# Reshaping a nanobody against a small secreted protein from Xylariales

The target, a small secreted protein from Xylariales or one domain of it: MQFSTTFNAIMALALGSNAASINARQEPMVASINTYNTAECSDLPQNGIELLSESVGKCGSYEWELLGVMPYIFESNCTFTVYSGADCSGTSTDVDSFICAESGESYKLTC

The starting nanobody: QVQLQESGGGLVQAGGSLRLSCAVSGSIGTIDRMGWYRQAPGKQREFVASITSGGTTDYRDSVKGRFTISRDNAKNTVYLQMNSLKPEDTAVYYCNAPIRLPRSPHGRFFYWGQGTQVTVSS

Predicted structure:
């Protein structure tokens, strides 16, 4: 819990206590997704994705080349899913917080 | 493609100053906040400073009074003026901006630059 919050602030949000104060006046973040150039998440994370309340239930696609993802889900009733095909098609894989998965072509957060 | 380009790093003696810049380019939507982070070898990347489009700033306690963040909204550029530098400020400095893209509105995509090395010799 504490490590995941700190890790998200450093790697995903990069605005720890300050992000919380500013972002609390905007739509709350439900999950933070680190992305990686390796399928094993063995390198330093690159760019990432903030998933907001409005992101729930909507299929997303990636904006850059990547092979691995690692979610940090802040709401315990939510599930992060990656899909082998575009538009959340093909084989799906549910990914727990702090678990590395191959990125696939699309993703969804459901709650 | 959105890109962040840091510049202004270098080698400086303790007590010296450096000014870092980071320009954001590409097909972007709105950028509310921009920030600076740093990472020393073997350590976690840590927050340094942030600024909103309205000019609200925040700083890590250890840099308050020495570092000043500013931005030029028209150029999508953020600056970090670093004064009274200490050896413990030695790190790679990264800028970061969460961006809501017009064609991908389902969240914000946060981007890191390549980083610029700051080395402060004693």
């Amino acid at each position: 819990m504490q490590f995941s919050t700190t890790f998200n602030a450093i790697m995903a949000l990069a605005l720890g206590s300050n992000a919380a104060s500013i972002n609390a006046r905007q739509e709350p973040m439900v999950a933070s997704i680190n992305t990686y150039n390796t399928a094993e998440c063995s390198d330093l994370p690159q760019n990432g994705i903030e998933l907001l309340s409005e992101s729930v239930g909507k299929c997303g696609s990636y904006e850059w080349e990547l092979l691995g993802v690692m979610p940090y889900i802040f709401e315990s009733n939510c599930t992060f899913t990656v899909y082998s095909g575009a538009d959340c098609s093909g084989t799906s894989t549910d990914v727990d917080s702090f678990i590395c998965a191959e990125s696939g072509e699309s993703y969804k957060l459901t709650c | 493609q959105v890109q962040l380009q840091e510049s202004g790093g270098g080698l400086v003696q303790a007590g010296g100053s450096l000014r870092l810049s980071c320009a954001v380019s590409g097909s972007i939507g709105t950028i509310d906040r921009m920030g600076w982070y740093r990472q020393a070898p073997g350590k976690q990347r840590e927050f340094v400073a942030s600024i909103t489009s309205g000019g609200t700033t925040d700083y890590r306690d250890s840099v308050k009074g020495r570092f000043t963040i500013s931005r030029d909204n028209a150029k999508n550029t953020v600056y970090l003026q670093m004064n009274s530098l200490k050896p413990e400020d030695t790190a790679v400095y990264y800028c970061n901006a969460p961006i809501r893209l017009p064609r991908s509105p389902h969240g914000r995509f946060f981007y890191w630059g390549q980083g610029t090395q700051v080395t402060v010799s004693s």

The site centred on a target strand running through Gly48, Ile49 and Glu50, with Glu54 on a nearby helix and Glu63 and Trp64 on a loop. The binder's CDR3 lay along that strand, pairing backbone to backbone, while its CDR1 residue Arg33 reached target Glu50.

Every structure, gain and loss that follows was computed, not measured. Numbering is sequential along each chain, without an antibody scheme. All mutations were in the binder, and each mutant was built on and compared with the template, the best design up to that point.

## 1. Positions 101, 103 and 111

The variant with leucine 101 to phenylalanine, arginine 103 to tyrosine and tyrosine 111 to tryptophan showed reduced predicted binding. In this CDR3, Leu101 had rested on target Glu63 and Tyr111 on target Asn47 and Trp64, while Arg103 had no stable partner. The new rings may have fitted poorly, but no reliable pose emerged to check.

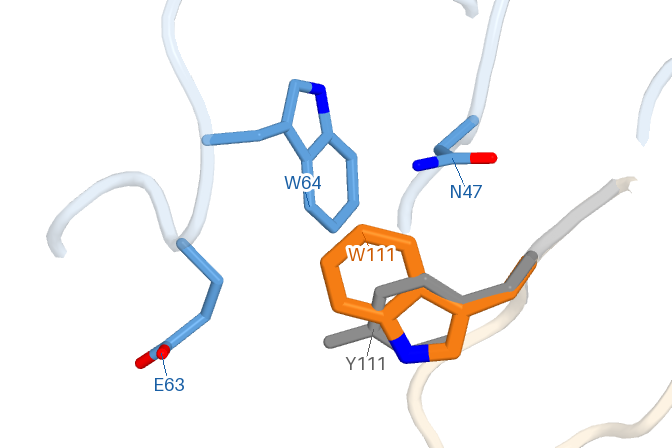
Tyrosine 111 to tryptophan, overlaid on the template's pose near target Asn47, Glu63 and Trp64, with the old side chain gray, the new orange and the target blue. These views use one predicted model apiece and draw its polar contacts as dashes; a bond that most other predictions lack is treated as absent in the text.

## 2. Positions 100, 103 and 109

Arginine 100 to leucine, arginine 103 to aspartate and phenylalanine 109 to alanine were together a predicted setback. Arg100 had paired with target Glu54, and Phe109 had covered target Ile49, Glu63 and Trp64. The model could not place this mutant with confidence, perhaps because it offered an acidic site less positive charge and less nonpolar surface.

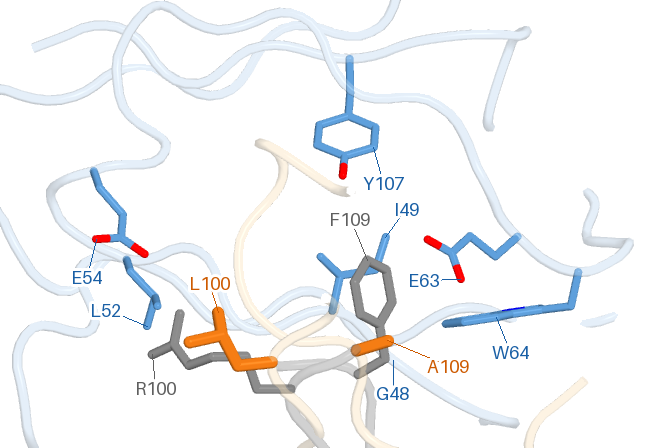
Phenylalanine 109 to alanine and arginine 100 to leucine, with target Ile49, Glu54, Glu63 and Trp64.

## 3. Positions 32, 108 and 110

The computed outcome of aspartate 32 to serine, arginine 108 to alanine and phenylalanine 110 to leucine was a loss of binding. Asp32, in CDR1, had been peripheral, but Arg108 and Phe110 had paired with the target strand. Alanine could not reproduce Arg108's salt bridge to target Glu50, a plausible cause, though the pose was too uncertain to tell.

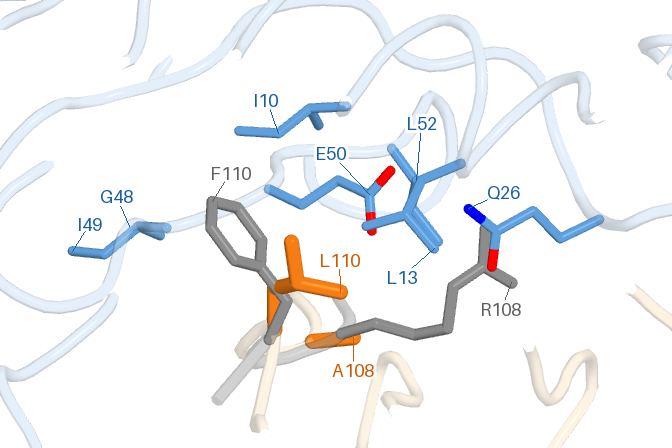
Phenylalanine 110 to leucine and arginine 108 to alanine, with target Gly48, Ile49, Glu50 and Leu52.

## 4. Positions 58, 101 and 109

The mutant with aspartate 58 to proline, leucine 101 to valine and phenylalanine 109 to methionine showed weaker modelled binding. Asp58, in CDR2, had made no lasting contact, and the other mutations kept nonpolar side chains facing target Glu63. Without a dependable pose, the loss went unexplained.

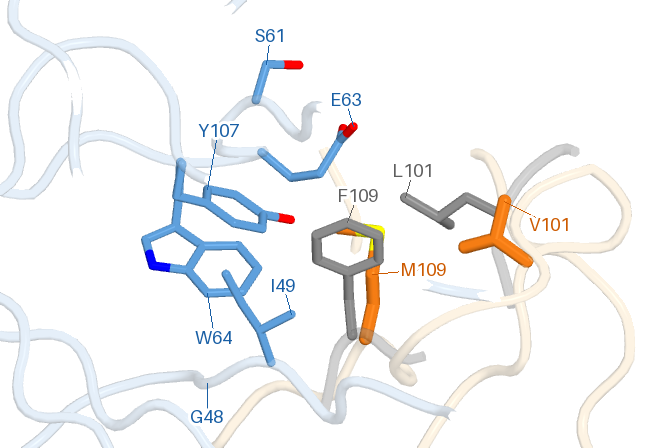
Phenylalanine 109 to methionine and leucine 101 to valine, overlaid on the template's pose near target Ile49, Glu63 and Trp64.

## 5. Positions 100, 106 and 109

Arginine 100 to leucine, histidine 106 to glycine and phenylalanine 109 to glutamine were predicted to be a step back. They removed the charge facing target Glu54 and the ring against target Lys58, and put a polar group where Phe109 had met target Trp64. The pose was again unresolved, leaving no single culprit.

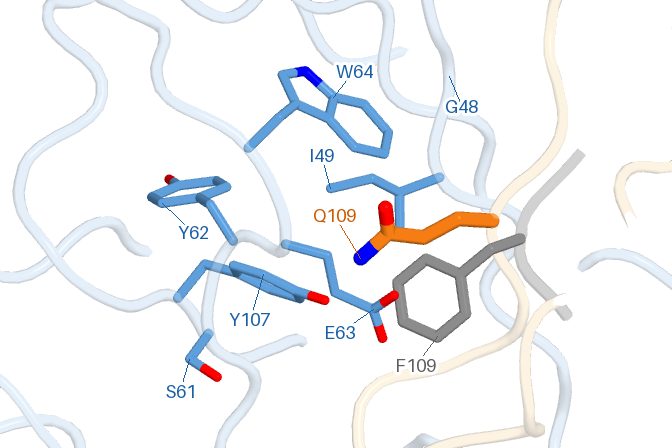
Phenylalanine 109 to glutamine, with target Ile49, Glu63 and Trp64.

## 6. Positions 98, 109 and 110

The outcome of proline 98 to valine, phenylalanine 109 to isoleucine and phenylalanine 110 to arginine was a large predicted gain. Arg110 kept the backbone bond to target Gly48 and added what phenylalanine could not: hydrogen bonds to target Ser32 and Asn34, and a salt bridge to Glu50.

Ile109 packed only on target Trp64, Val98 merely grazed target Glu50, and the shifted binder lost its contacts with target Glu63. Arg110 looked the likeliest contributor, but was not tested alone. All three mutations entered the template.

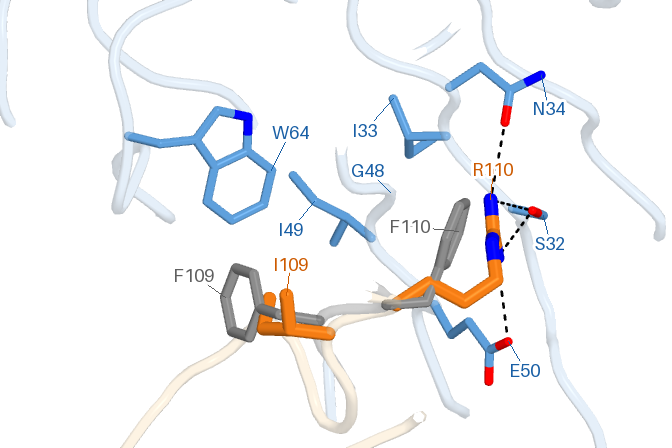
Phenylalanine 110 to arginine and phenylalanine 109 to isoleucine, with target Ser32, Asn34, Glu50 and Trp64.

## 7. Position 107

The glycine 107 to valine variant showed improved predicted binding. Glycine had only brushed the target, whereas valine packed on target Leu51, probably covering unused nonpolar surface. As the pose moved, Leu101 regained target Glu63 and His106 reached target Glu27, while Arg100 let go of target Glu54. Val107 was carried forward.

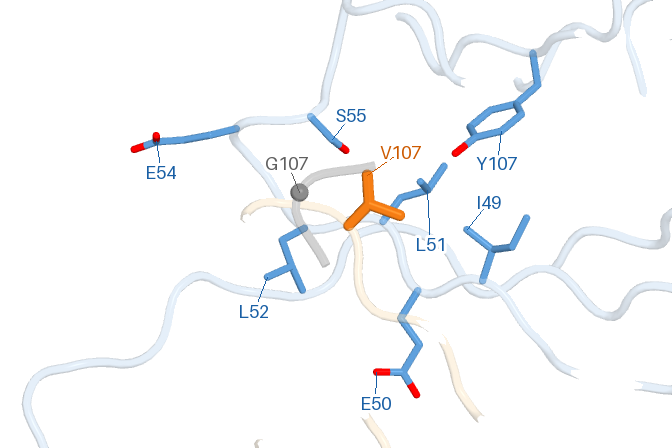
Glycine 107 to valine, with target Glu50, Leu51 and Leu52.

## 8. Positions 56, 98 and 108

Threonine 56 to tyrosine, valine 98 to serine and arginine 108 to tyrosine were a major predicted setback. Position 56, in CDR2, stayed clear of the target, and Ser98 gained a hydrogen bond to target Glu50. Tyr108 kept its backbone pairing and packing, but both it and Arg33 now lacked salt bridges to that glutamate. A neutral hydroxyl was apparently a poor substitute.

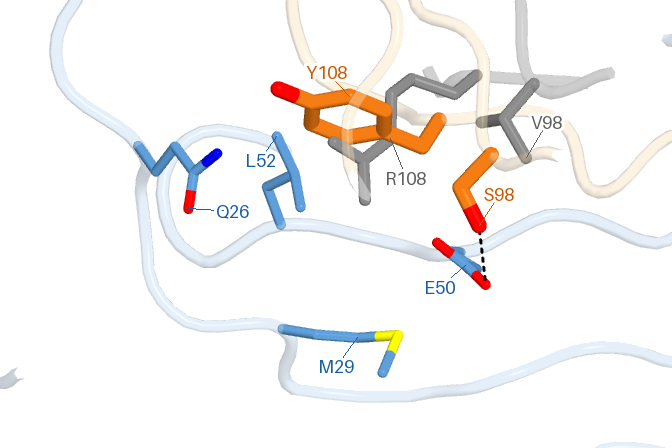
Arginine 108 to tyrosine and valine 98 to serine, with target Glu50 and Leu52.

## 9. Position 111

The computed outcome of tyrosine 111 to lysine was no real change in binding. Tyrosine had only skimmed target Asn47, while lysine lay against both Asn47 and Trp64. Binder Arg33 meanwhile lost its salt bridge to target Glu50, so the effects may have cancelled. The template kept tyrosine.

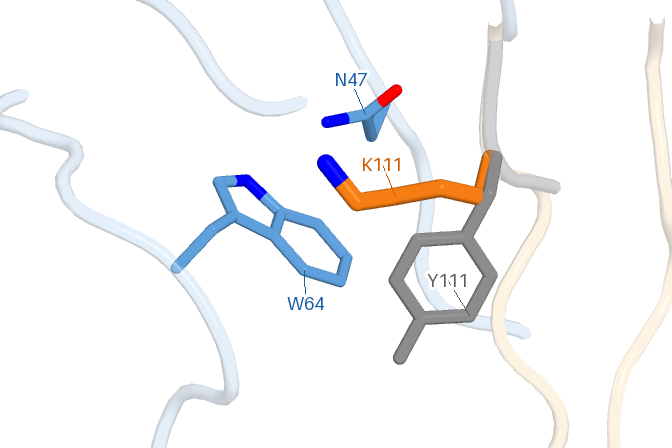
Tyrosine 111 to lysine, with the template overlaid on the new pose near target Asn47 and Trp64.

## 10. Positions 33, 100 and 108

The variant with arginine 33 to glycine, arginine 100 to asparagine and arginine 108 to lysine showed reduced computed binding. Arg100 had been marginal, but the other two arginines had formed salt bridges with target Glu50, and both bridges vanished. Lys108 kept its charge and backbone bond, suggesting that arginine's reach and broad tip also mattered.

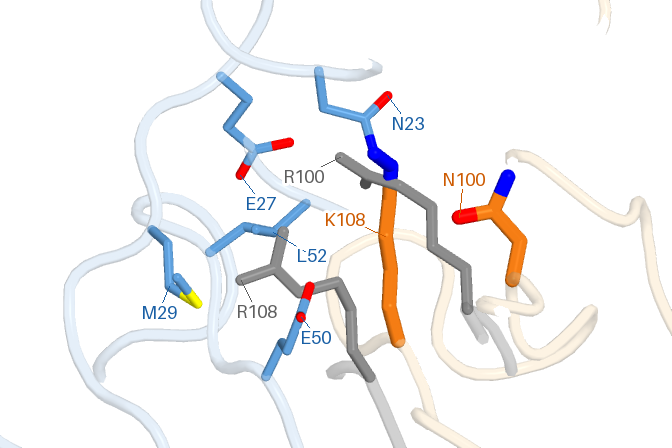
Arginine 108 to lysine and arginine 100 to asparagine, with target Glu27, Glu50 and Leu52.

## 11. Positions 54, 101 and 106

Glycine 54 to aspartate, leucine 101 to asparagine and histidine 106 to glycine were a predicted improvement. Asn101 hydrogen-bonded to target Glu63, a polar partner where leucine had only packed. Gly106 gave up histidine's contacts with target Glu27, Glu54 and Ser55 but kept the backbone bond to Leu52, and binder Pro105 settled on target Glu54.

Binder Asp54, in CDR2, found no partner. The three joined the template, their shares unknown. Gly106 had also appeared in mutant 5, so its value probably depended on its neighbours.

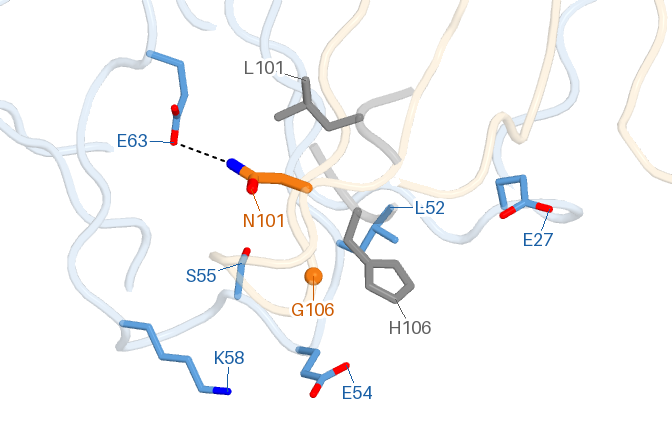
Histidine 106 to glycine and leucine 101 to asparagine, with target Glu27, Leu52, Glu54 and Glu63.

## 12. Position 103

The outcome of arginine 103 to leucine was essentially unchanged predicted binding. Arg103 had by now formed a salt bridge with target Glu63, and leucine made no lasting contact. That bridge evidently added little, perhaps because water competed for it. The template stayed.

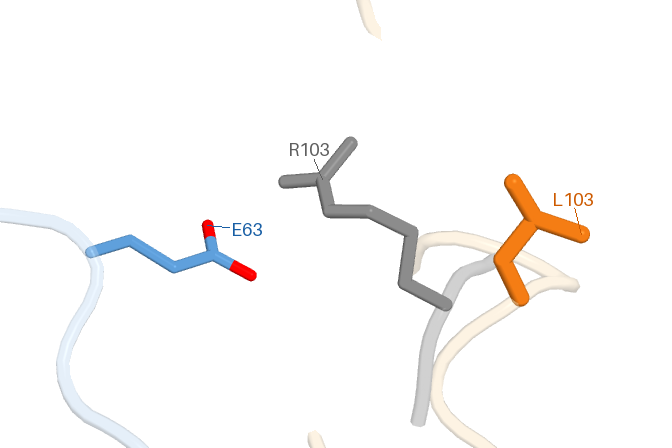
Arginine 103 to leucine, with target Glu63.

## 13. Positions 58, 101 and 105

The mutant with aspartate 58 to leucine, asparagine 101 to glutamine and proline 105 to lysine showed much the same modelled binding. Leu58 brought CDR2 against target Ser21, Ile22 and Arg25. However, Gln101 lost the hydrogen bond to target Glu63, and Lys105 only grazed target Glu54. Gains and losses may have balanced, and none was adopted.

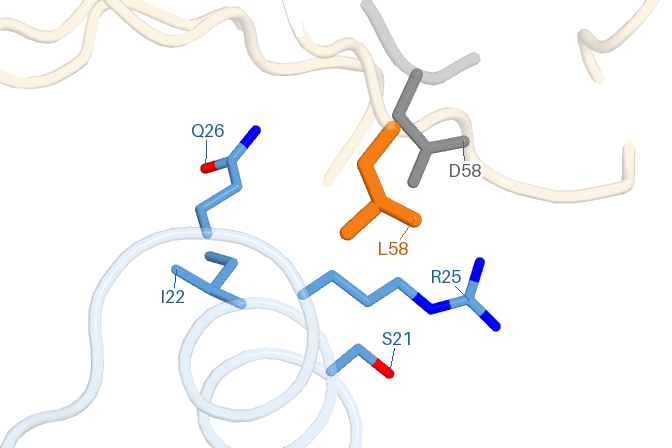
Aspartate 58 to leucine, with target Ser21, Ile22 and Arg25.

## 14. Position 108

Arginine 108 to glycine was a predicted setback. The backbone bond to target Glu50 survived, but the salt bridges to target Glu27 and Glu50 disappeared, along with packing on Glu50 and Leu52. This lone mutation showed that the arginine contributed beyond its backbone pairing.

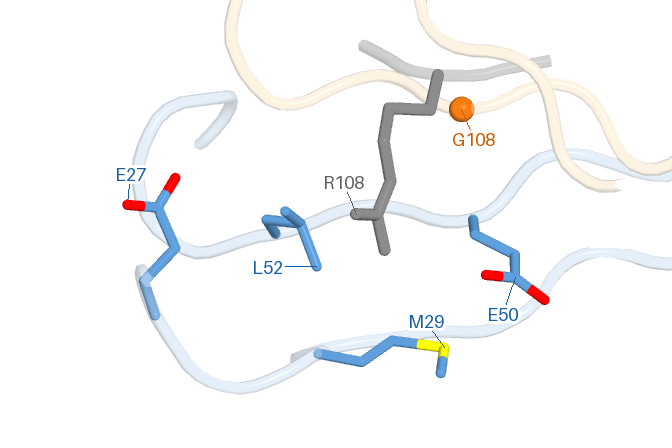
Arginine 108 to glycine, with target Glu27, Glu50 and Leu52.

## 15. Positions 103, 105 and 110

The computed outcome of arginine 103 to leucine, proline 105 to aspartate and arginine 110 to lysine was a loss of binding. Leu103 had been neutral alone, and Asp105 traded packing on target Glu54 for a salt bridge to Lys58. Lys110 still paired with target Glu50 but missed Ser32, Asn34 and Leu15, suggesting that charge alone could not replace arginine's branched hydrogen-bonding group.

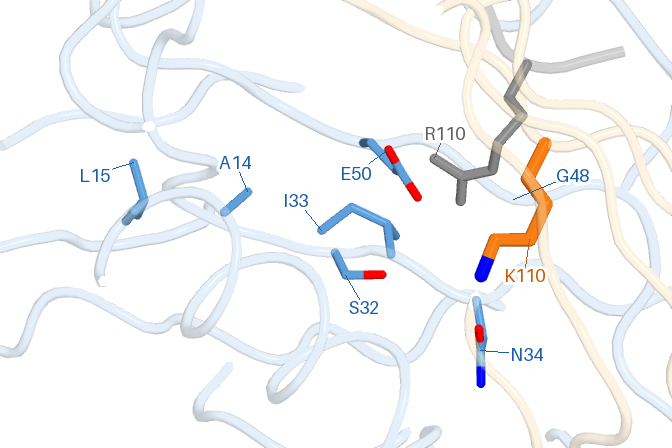
Arginine 110 to lysine, with target Leu15, Ser32, Asn34 and Glu50.

## 16. Positions 107, 109 and 110

The variant with valine 107 to proline, isoleucine 109 to histidine and arginine 110 to leucine showed sharply reduced predicted binding. Pro107 no longer packed firmly on target Leu51, and Leu110 lost the polar links to target Ser32, Asn34 and Glu50. Binder Gly106 also lost its backbone bond to target Leu52. His109 spread across target Ile49, Glu63 and Trp64, evidently without compensating.

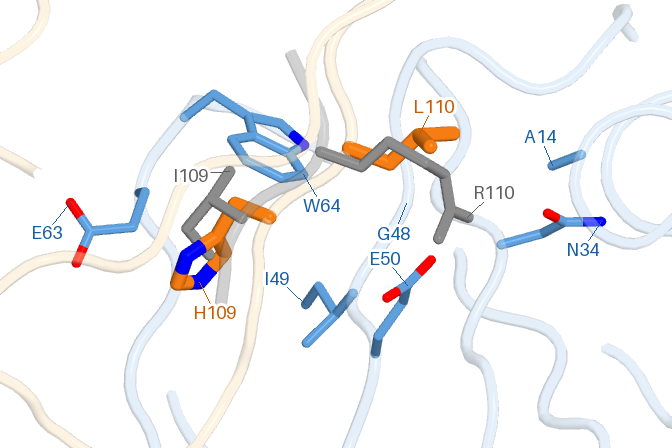
Arginine 110 to leucine and isoleucine 109 to histidine, with target Asn34, Glu50, Glu63 and Trp64.

## 17. Positions 108, 109 and 111

Arginine 108 to tyrosine, isoleucine 109 to lysine and tyrosine 111 to histidine were predicted to be a step back. Lys109 gained a salt bridge to target Glu63 and a hydrogen bond to the Ser61 backbone, and His111 packed on target Trp64. Tyr108, however, forfeited the bridges to target Glu27 and Glu50, which probably outweighed those additions.

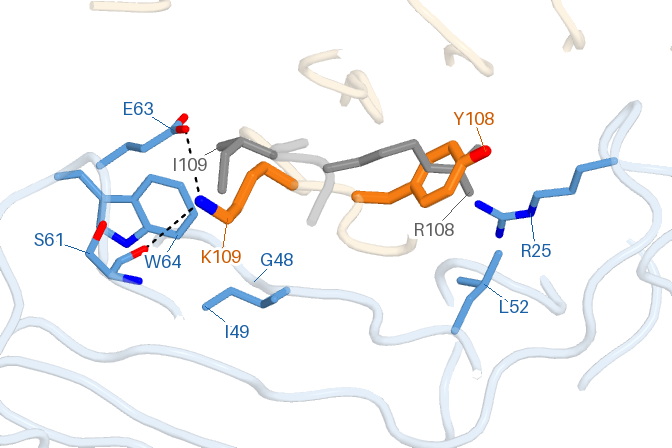
Arginine 108 to tyrosine and isoleucine 109 to lysine, with target Ile49, Leu52, Ser61, Glu63 and Trp64.

## What this target wants

The best design was mutant 11, which carried Asp54, Val98, Asn101, Gly106, Val107, Ile109 and Arg110. It had a confidently modelled interface and far better predicted binding than the start.

Its sequence: QVQLQESGGGLVQAGGSLRLSCAVSGSIGTIDRMGWYRQAPGKQREFVASITSDGTTDYRDSVKGRFTISRDNAKNTVYLQMNSLKPEDTAVYYCNAVIRNPRSPGVRIRYWGQGTQVTVSS

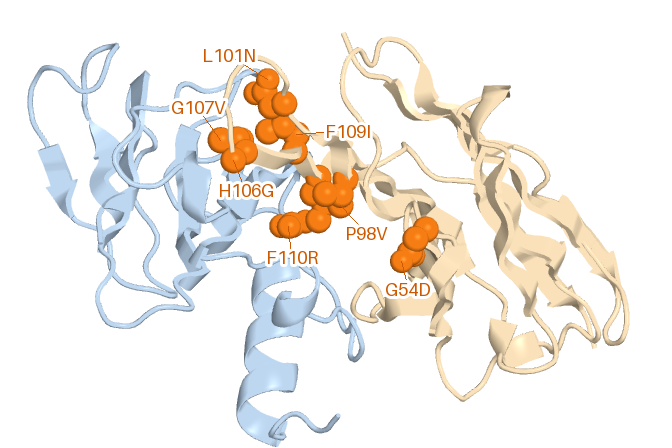
The final complex, with the target pale blue, the binder pale orange and side chains that differ from the start as orange spheres.

The predictions favored a CDR3 paired along the target strand, with the backbones of binder positions 106, 108 and 110 bonded to target Leu52, Glu50 and Gly48. They favored arginine at 108, bridging target Glu27 and Glu50, and at 110, joining target Glu50, Ser32 and Asn34. Between them, the preferred design placed branched nonpolar side chains, valine 107 on target Leu51 and isoleucine 109 on target Trp64. Only Val107 and Arg108 had support from single mutations.

Asn101 and Gly106 were favored as part of a group, while positions 103 and 111 tolerated the substitutions tried alone. The predictions argued against proline at 107, seen only in combination, and above all against replacing Arg108 or Arg110. Every mutant that removed either arginine fared worse, even when lysine preserved the charge or new contacts formed elsewhere.